# Side-chain swaps in a minibinder for a pyridoxamine 5'-phosphate oxidase family protein

Target, an Actinomycetes protein of this family (possibly one domain): MATWTMKQLAAKMRGLDMAMLSTHTSRGHIASRPMSNNGEVDYDGSSHYFTWAESRMAKDIERDAKVSIEFQHGTGGDFLFVQVQGTAQLLTSKNAMKDHWHAELDRWFTDGLDTEGLVMIRVDASRISYWSADGDGQITP

Starting binder, 77 residues: MSEEGLTLEELEERVREKMKELREAVKEYFERQGDNEEVLDLFDFAQTLQFNLKGSKESQRAFSELIEAMIKYIKEQ

The predicted pose of the binder on its target:
């Protein structure tokens, strides 16, 4: 019955690598796409993704920084759904990006941090909702 | 020269180069015309397809041709 702490949430989310990132389009719709966390270990209320400055994600976020991230795990009697309401920033500083770079990104961004047009999306959670076999709750990080 | 002699790795590199060209065409379009939902959708589709496409020579050639068509379409707008 007690609401989870962030540490308890992170433990439940350990090993999840895919999420849906949702952004607002200029036409008033929601656009969503799968994003990998690239093996980041423990969720701490911030998420980091890489894209091009001209991508839908980046353009949508420039216009409206409010985003959501949805994680899901399991079926049947061992399930977890997590929704993050957050605010996104577009960051282009190499110093900011290097701490979140993973080698797997070289497949998409062959010049690495020197890639022209590269941006990092940082999402900071403002409200987290979860639904699980062990109960439901909300966290304000 | 012909693409028939290229290795899979060379074809994959060509696709990555054409994706960079597509990004530039999209950037130039936005500079001339402003942001556009159709162009955003085309670029998003190309990125998604690249992520999911199998690593065969046939698929890489087909994807390169598709990207080239997208670039041409965007530049003609």
């Amino acid at each position: 019955m007690a609401t989870w702490t962030m540490k308890q949430l992170a433990a439940k989310m350990r090993g999840l690598d895919m999420a849906m990132l949702s952004t607002h389009t200029s036409r008033g719709h929601i656009a969503s796409r799968p994003m990998s966390n690239n093996g980041e270990v423990d969720y701490d209320g911030s998420s980091h993704y890489f894209t091009w400055a001209e991508s839908r994600m980046a353009k949508d976020i420039e216009r409206d920084a409010k985003v959501s991230i949805e994680f899901q795990h399991g079926t049947g009697g061992d399930f977890l759904f997590v929704q993050v309401q957050g605010t996104a920033q577009l960051l282009t500083s190499k110093n900011a990006m290097k701490d979140h770079w993973h080698a797997e990104l070289d497949r998409w961004f062959t010049d690495g941090l020197d890639t022209e047009g590269l941006v990092m999306i940082r999402v900071d959670a403002s409200r987290i909702s979860y639904w699980s076999a062990d109960g439901d709750g909300q966290i304000t990080p | 020269m012909s693409e028939e002699g290229l290795t899979l790795e060379e074809l994959e590199e060509r696709v990555r180069e054409k994706m960079k060209e597509l990004r530039e065409a999209v950037k130039e379009y936005f500079e001339r015309q402003g942001d556009n939902e159709e162009v955003l959708d085309l670029f998003d589709f190309a990125q998604t397809l690249q992520f999911n496409l199998k690593g065969s020579k046939e698929s890489q050639r087909a994807f390169s041709e598709l990207i080239e068509a997208m670039i041409k379409y965007i530049k003609e707008q």

The site centers on the target's Trp52, Glu54, Arg56 and Lys59, with Trp108 and Glu116 also in reach. The binder meets it with helices 1 and 2 and their connecting loop. Every structure and binding verdict here comes from computation, not experiment. Each variant is built on, and compared with, the best design so far, called the working design.

## 1. Glu24Gln and Glu37Arg

We'd expect this variant to bind far more weakly than the starting design. It has no reliable pose. Binder Glu24 sits near the target's like-charged Glu116, while Glu37 hydrogen-bonds to target Ser26 and pairs with Arg56. Arginine at 37 could turn that attraction into repulsion, though neither swap is tested alone.

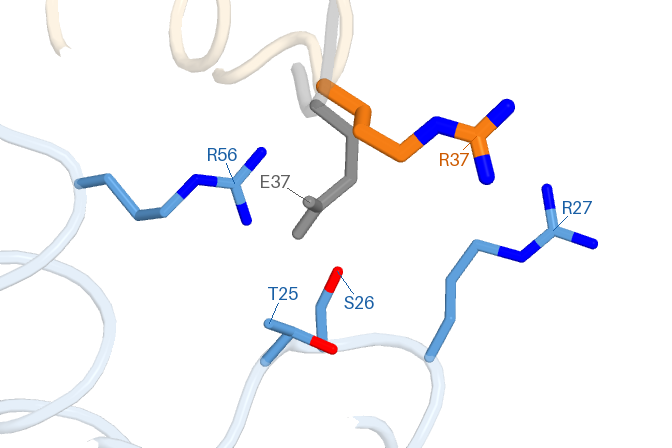
Glu37Arg near target Ser26, Arg27 and Arg56, with the old side chain gray, the new one orange and target residues blue. Only one of the repeated predictions is pictured each time, with dashes for its possible hydrogen bonds; only those that persist from model to model count as bonds in the text.

## 2. Asp35Asn and Gln47Arg

Predicted binding moves sharply downward, and the placement becomes uncertain. Asparagine cannot keep the salt bridge between the binder's loop residue Asp35 and target Lys59. Arginine adds length and charge where Gln47 rests on target Trp52. Either could be responsible.

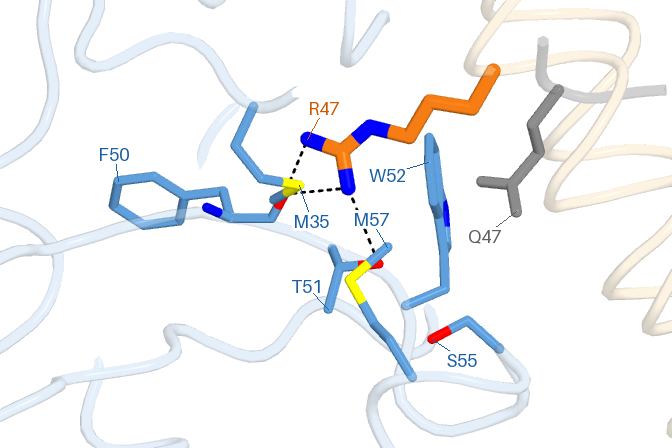
Gln47Arg beside target Thr51, Trp52 and Ser55.

## 3. Phe30Met and Phe51Leu

These swaps make the binder a worse partner in the model. Binder Phe30 lies against target Glu54 and Lys59, and Phe51 against Trp108. Both replacements stay hydrophobic, yet no dependable pose emerges, suggesting that at least one flat ring matters.

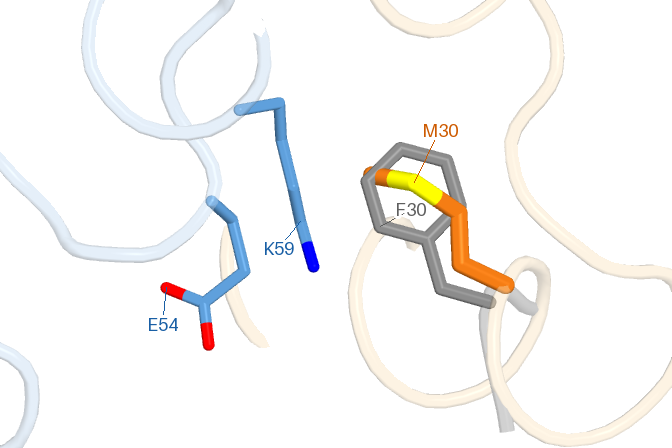
Phe30Met with target Glu54 and Lys59.

## 4. Glu24Leu and Asn52Phe

Following these swaps, the binder is predicted to hold the target more tightly. Leu24, in helix 1, removes a negative charge near target Glu116 and only grazes it. In helix 2, Phe52 packs against target Pro34, where asparagine had no lasting contact.

Binder Phe51 also gains target Met18 and Pro34, and the salt bridge to Glu116 passes from binder Lys27 to Arg23. Less repulsion and more hydrophobic packing may both help. This becomes the working design.

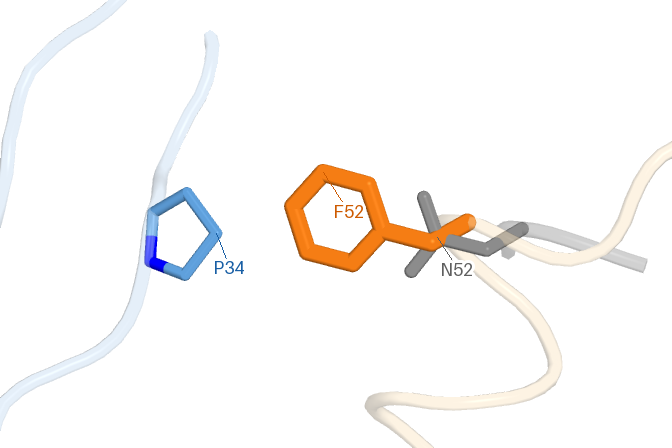
Asn52Phe with target Pro34.

## 5. Arg23Tyr and Phe52Ile

This variant is computed to underperform the working design badly, with no trustworthy pose. Tyrosine cannot reproduce binder Arg23's salt bridges to target Glu54 and Glu116, and the shorter, branched isoleucine may cover target Pro34 less well.

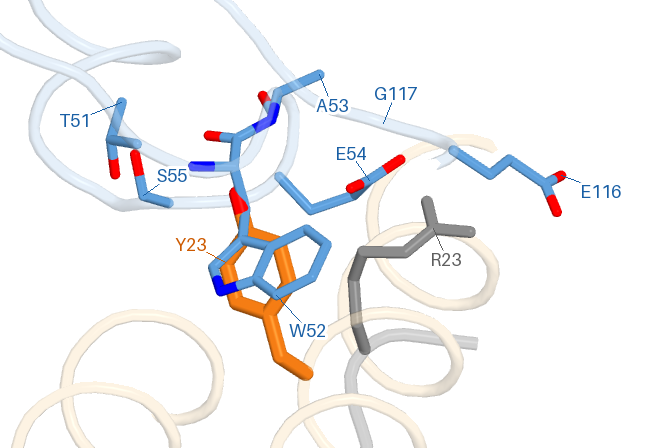
Arg23Tyr, overlaid on the earlier design's pose, near target Trp52, Glu54 and Glu116.

## 6. Leu40Gly

With this swap, the binder is expected to bind much less avidly. Leu40, in helix 2, packs against target Arg56 and Lys59, whose long side chains offer nonpolar surface. Glycine removes that packing and may loosen the helix. The model cannot place the variant reliably.

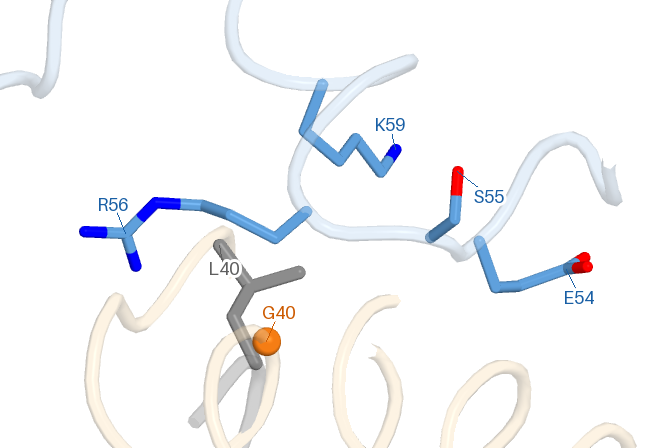
Leu40Gly with target Ser55, Arg56 and Lys59.

## 7. Arg23Lys and Val26Tyr

We'd expect much weaker binding here, and the pose is unresolved. Lysine keeps binder Arg23's charge but lacks the broad, flat tip suited to target Trp52 and the two glutamates. Tyrosine may also be too bulky where Val26 meets target Glu54.

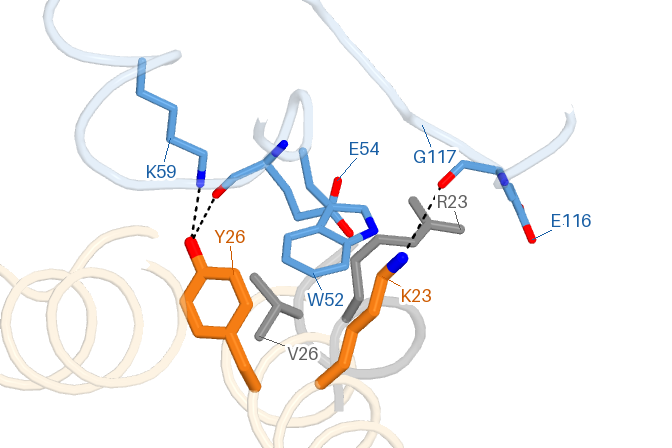
Arg23Lys and Val26Tyr near target Trp52, Glu54 and Glu116.

## 8. Met19Phe and Gln50Met

The predicted direction for binding is steeply upward. Phe19, in helix 1, packs against target Trp52, whereas methionine had no stable contact. Met50 keeps glutamine's packing on target Trp108 and adds a hydrogen bond to it through the binder's backbone.

Binder Lys27 regains target Glu116, while Arg16 and Lys20 lose contacts around target Thr110 and Asp111. Better hydrophobic cover for the tryptophans plausibly outweighs those losses, though the swaps' shares are unknown. Both enter the working design.

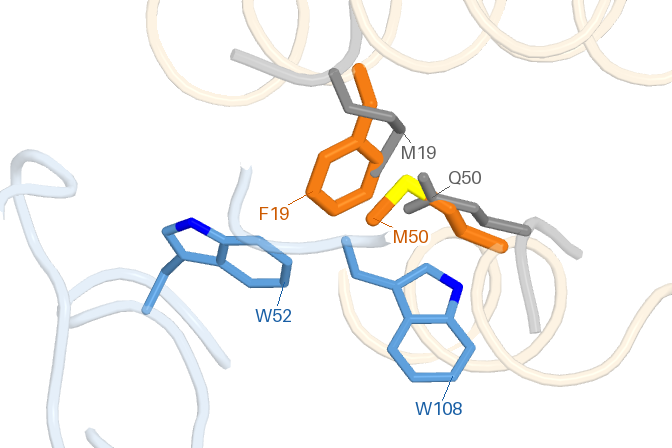
Gln50Met and Met19Phe with target Trp52 and Trp108.

## 9. Phe43Lys and Asp44Lys

These swaps make modelled binding far worse and leave no convincing pose. Binder Phe43 covers target Trp52, Glu54 and Ser55, while Asp44 pairs with Arg33 and touches Arg56. The lysines remove a ring and an acid, probably bringing repulsion from those arginines too.

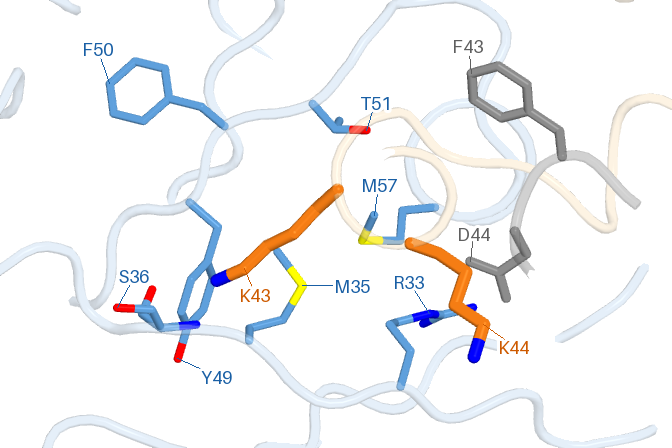
Phe43Lys and Asp44Lys, overlaid on the earlier design's pose, near target Arg33, Thr51 and Met57.

## 10. Phe19Ser and Asp41Ser

After these swaps, the binder should hold much less tightly, according to the model. Ser19 loses the packing on target Trp52, and Ser41 trades a salt bridge with target Arg56 for a hydrogen bond. Binder Arg23 and Val26 also stop packing against target Glu54. Serine seems too slight a substitute at one or both positions.

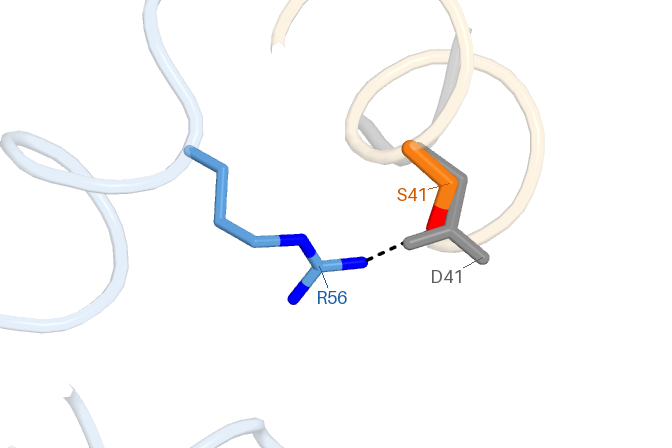
Asp41Ser with target Arg56.

## 11. Glu68Lys

This variant falls far short of the working design in predicted binding, and its pose is doubtful. Glu68, in binder helix 3, has no persistent target contact, so the contacts do not explain the result. Reversing its charge might disturb the binder's own fold or electrostatics.

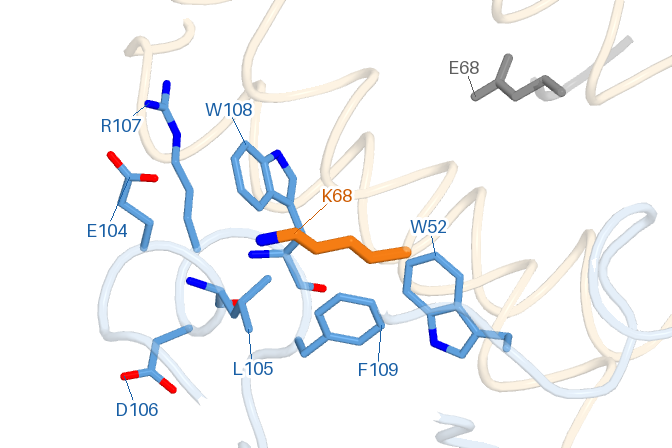
Glu68Lys, overlaid on the earlier design's pose, with target Trp52, Arg107 and Trp108.

## 12. Leu40Gly

With this swap, now on the updated working design, the binder is expected to bind far less avidly. This time there is a pose to inspect: Gly40 merely brushes target Arg56 and loses Lys59. Binder Asp35 shifts its salt bridge from target Lys59 to Arg63. Leucine appears to seat this end of helix 2.

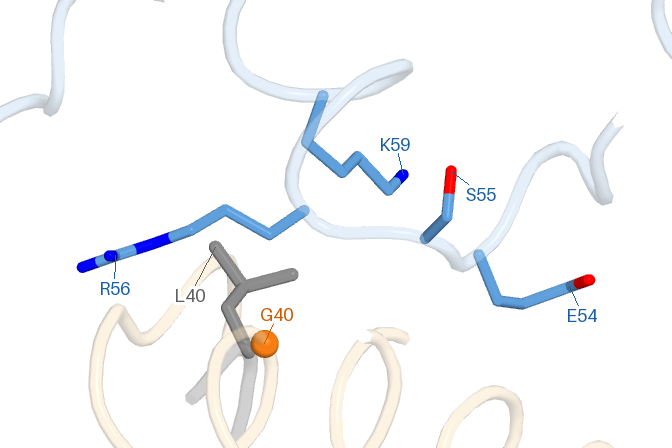
Leu40Gly beside target Glu54, Arg56 and Lys59.

## 13. Phe30Val and Phe52Tyr

We'd expect considerably weaker binding from this pair. Binder Tyr52 keeps phenylalanine's packing on target Met18, Pro34 and Met35, and adds a hydrogen bond to the backbone of Ser36. Val30, however, loses target Glu54 and hardly reaches Lys59, and binder Val26 and Asp35 lose packing too. The missing ring at 30 is the likelier cause, consistent with variant 3, but tyrosine's own effect is unknown.

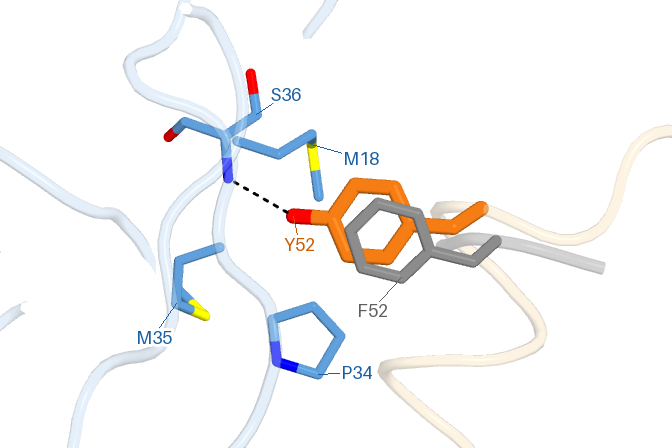
Phe52Tyr with target Met18, Pro34, Met35 and Ser36.

## 14. Asp44Tyr

The forecast for binding points sharply downward, with no settled pose. Tyrosine removes binder Asp44's salt bridge to target Arg33 and puts a large ring where aspartate touches Arg56. Together with variant 9, this suggests that the position suits a small acid.

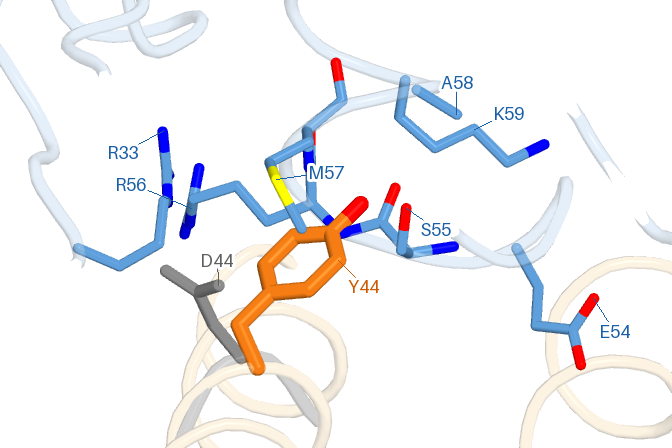
Asp44Tyr, overlaid on the earlier design's pose, near target Arg33 and Arg56.

## 15. Glu37Trp and Met50Ala

These swaps make predicted binding much worse, and the binder cannot be placed with confidence. Tryptophan lacks the carboxylate with which binder Glu37 engages target Ser26 and Arg56. Alanine removes most of the side chain that Met50 lays against target Trp108. Either loss might suffice.

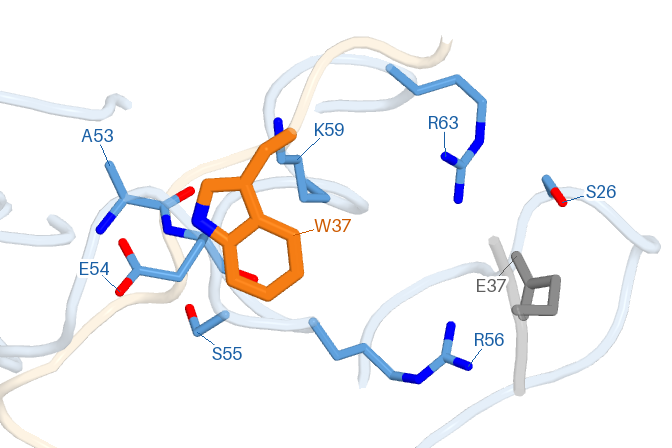
Glu37Trp, overlaid on the earlier design's pose, near target Ser26, Arg56 and Lys59.

## 16. Gln60Phe

Following this swap, the binder is predicted to grip more tightly. Gln60, in helix 3, has no regular target contact, and phenylalanine only skims target Arg107. The gains lie in binder helix 1: Glu12 and Val15 now pack against target Trp108, and Arg16 hydrogen-bonds to the backbone of Arg107. The ring may therefore act indirectly, by adjusting how the helices sit. The swap is kept.

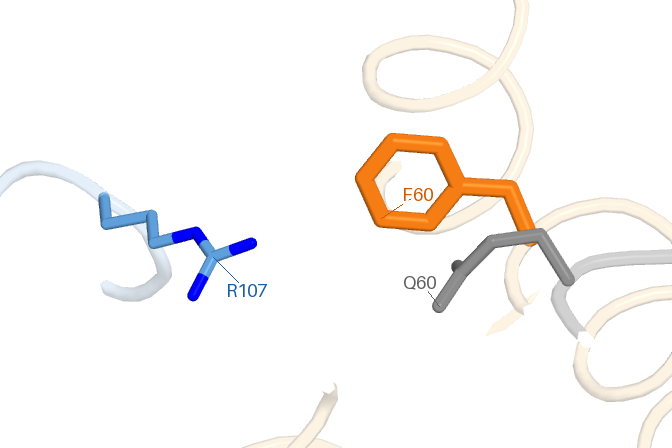
Gln60Phe with target Arg107.

## What this target wants

Variant 16 is the best overall, carrying Met19Phe, Glu24Leu, Gln50Met, Asn52Phe and Gln60Phe. Its interface is confidently modelled, and its predicted binding is far better than the starting design's.

Final binder: MSEEGLTLEELEERVREKFKELRLAVKEYFERQGDNEEVLDLFDFAQTLMFFLKGSKESFRAFSELIEAMIKYIKEQ

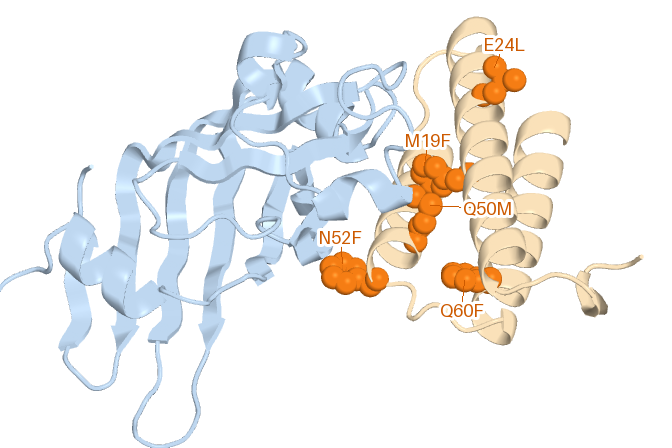
The final complex, with the target pale blue, the binder pale orange and side chains that differ from the start as orange spheres.

The predictions favor hydrophobic cover for the target's Trp52 and Trp108, supplied by binder Phe19, Phe43, Met50 and Phe51. Binder Phe52 extends that cover to target Met18 and Pro34, while Phe30 and Leu40 lie against the long charged side chains of the central helix and nearby Glu54. Phenylalanine at binder position 60 helps with little direct contact.

They also favor matched charges: acids at binder positions 35, 37, 41 and 44 facing target Lys59, Arg56 and Arg33, and binder Arg23 and Lys27 facing the target's glutamates, with a neutral residue at 24.

The predictions argue against putting positive or bulky residues in place of those acids, shrinking the packing side chains, or reversing the charge of binder Glu68. Single swaps support the preferences at 40, 44, 60 and 68; the rest come from paired swaps or contacts alone and are less certain.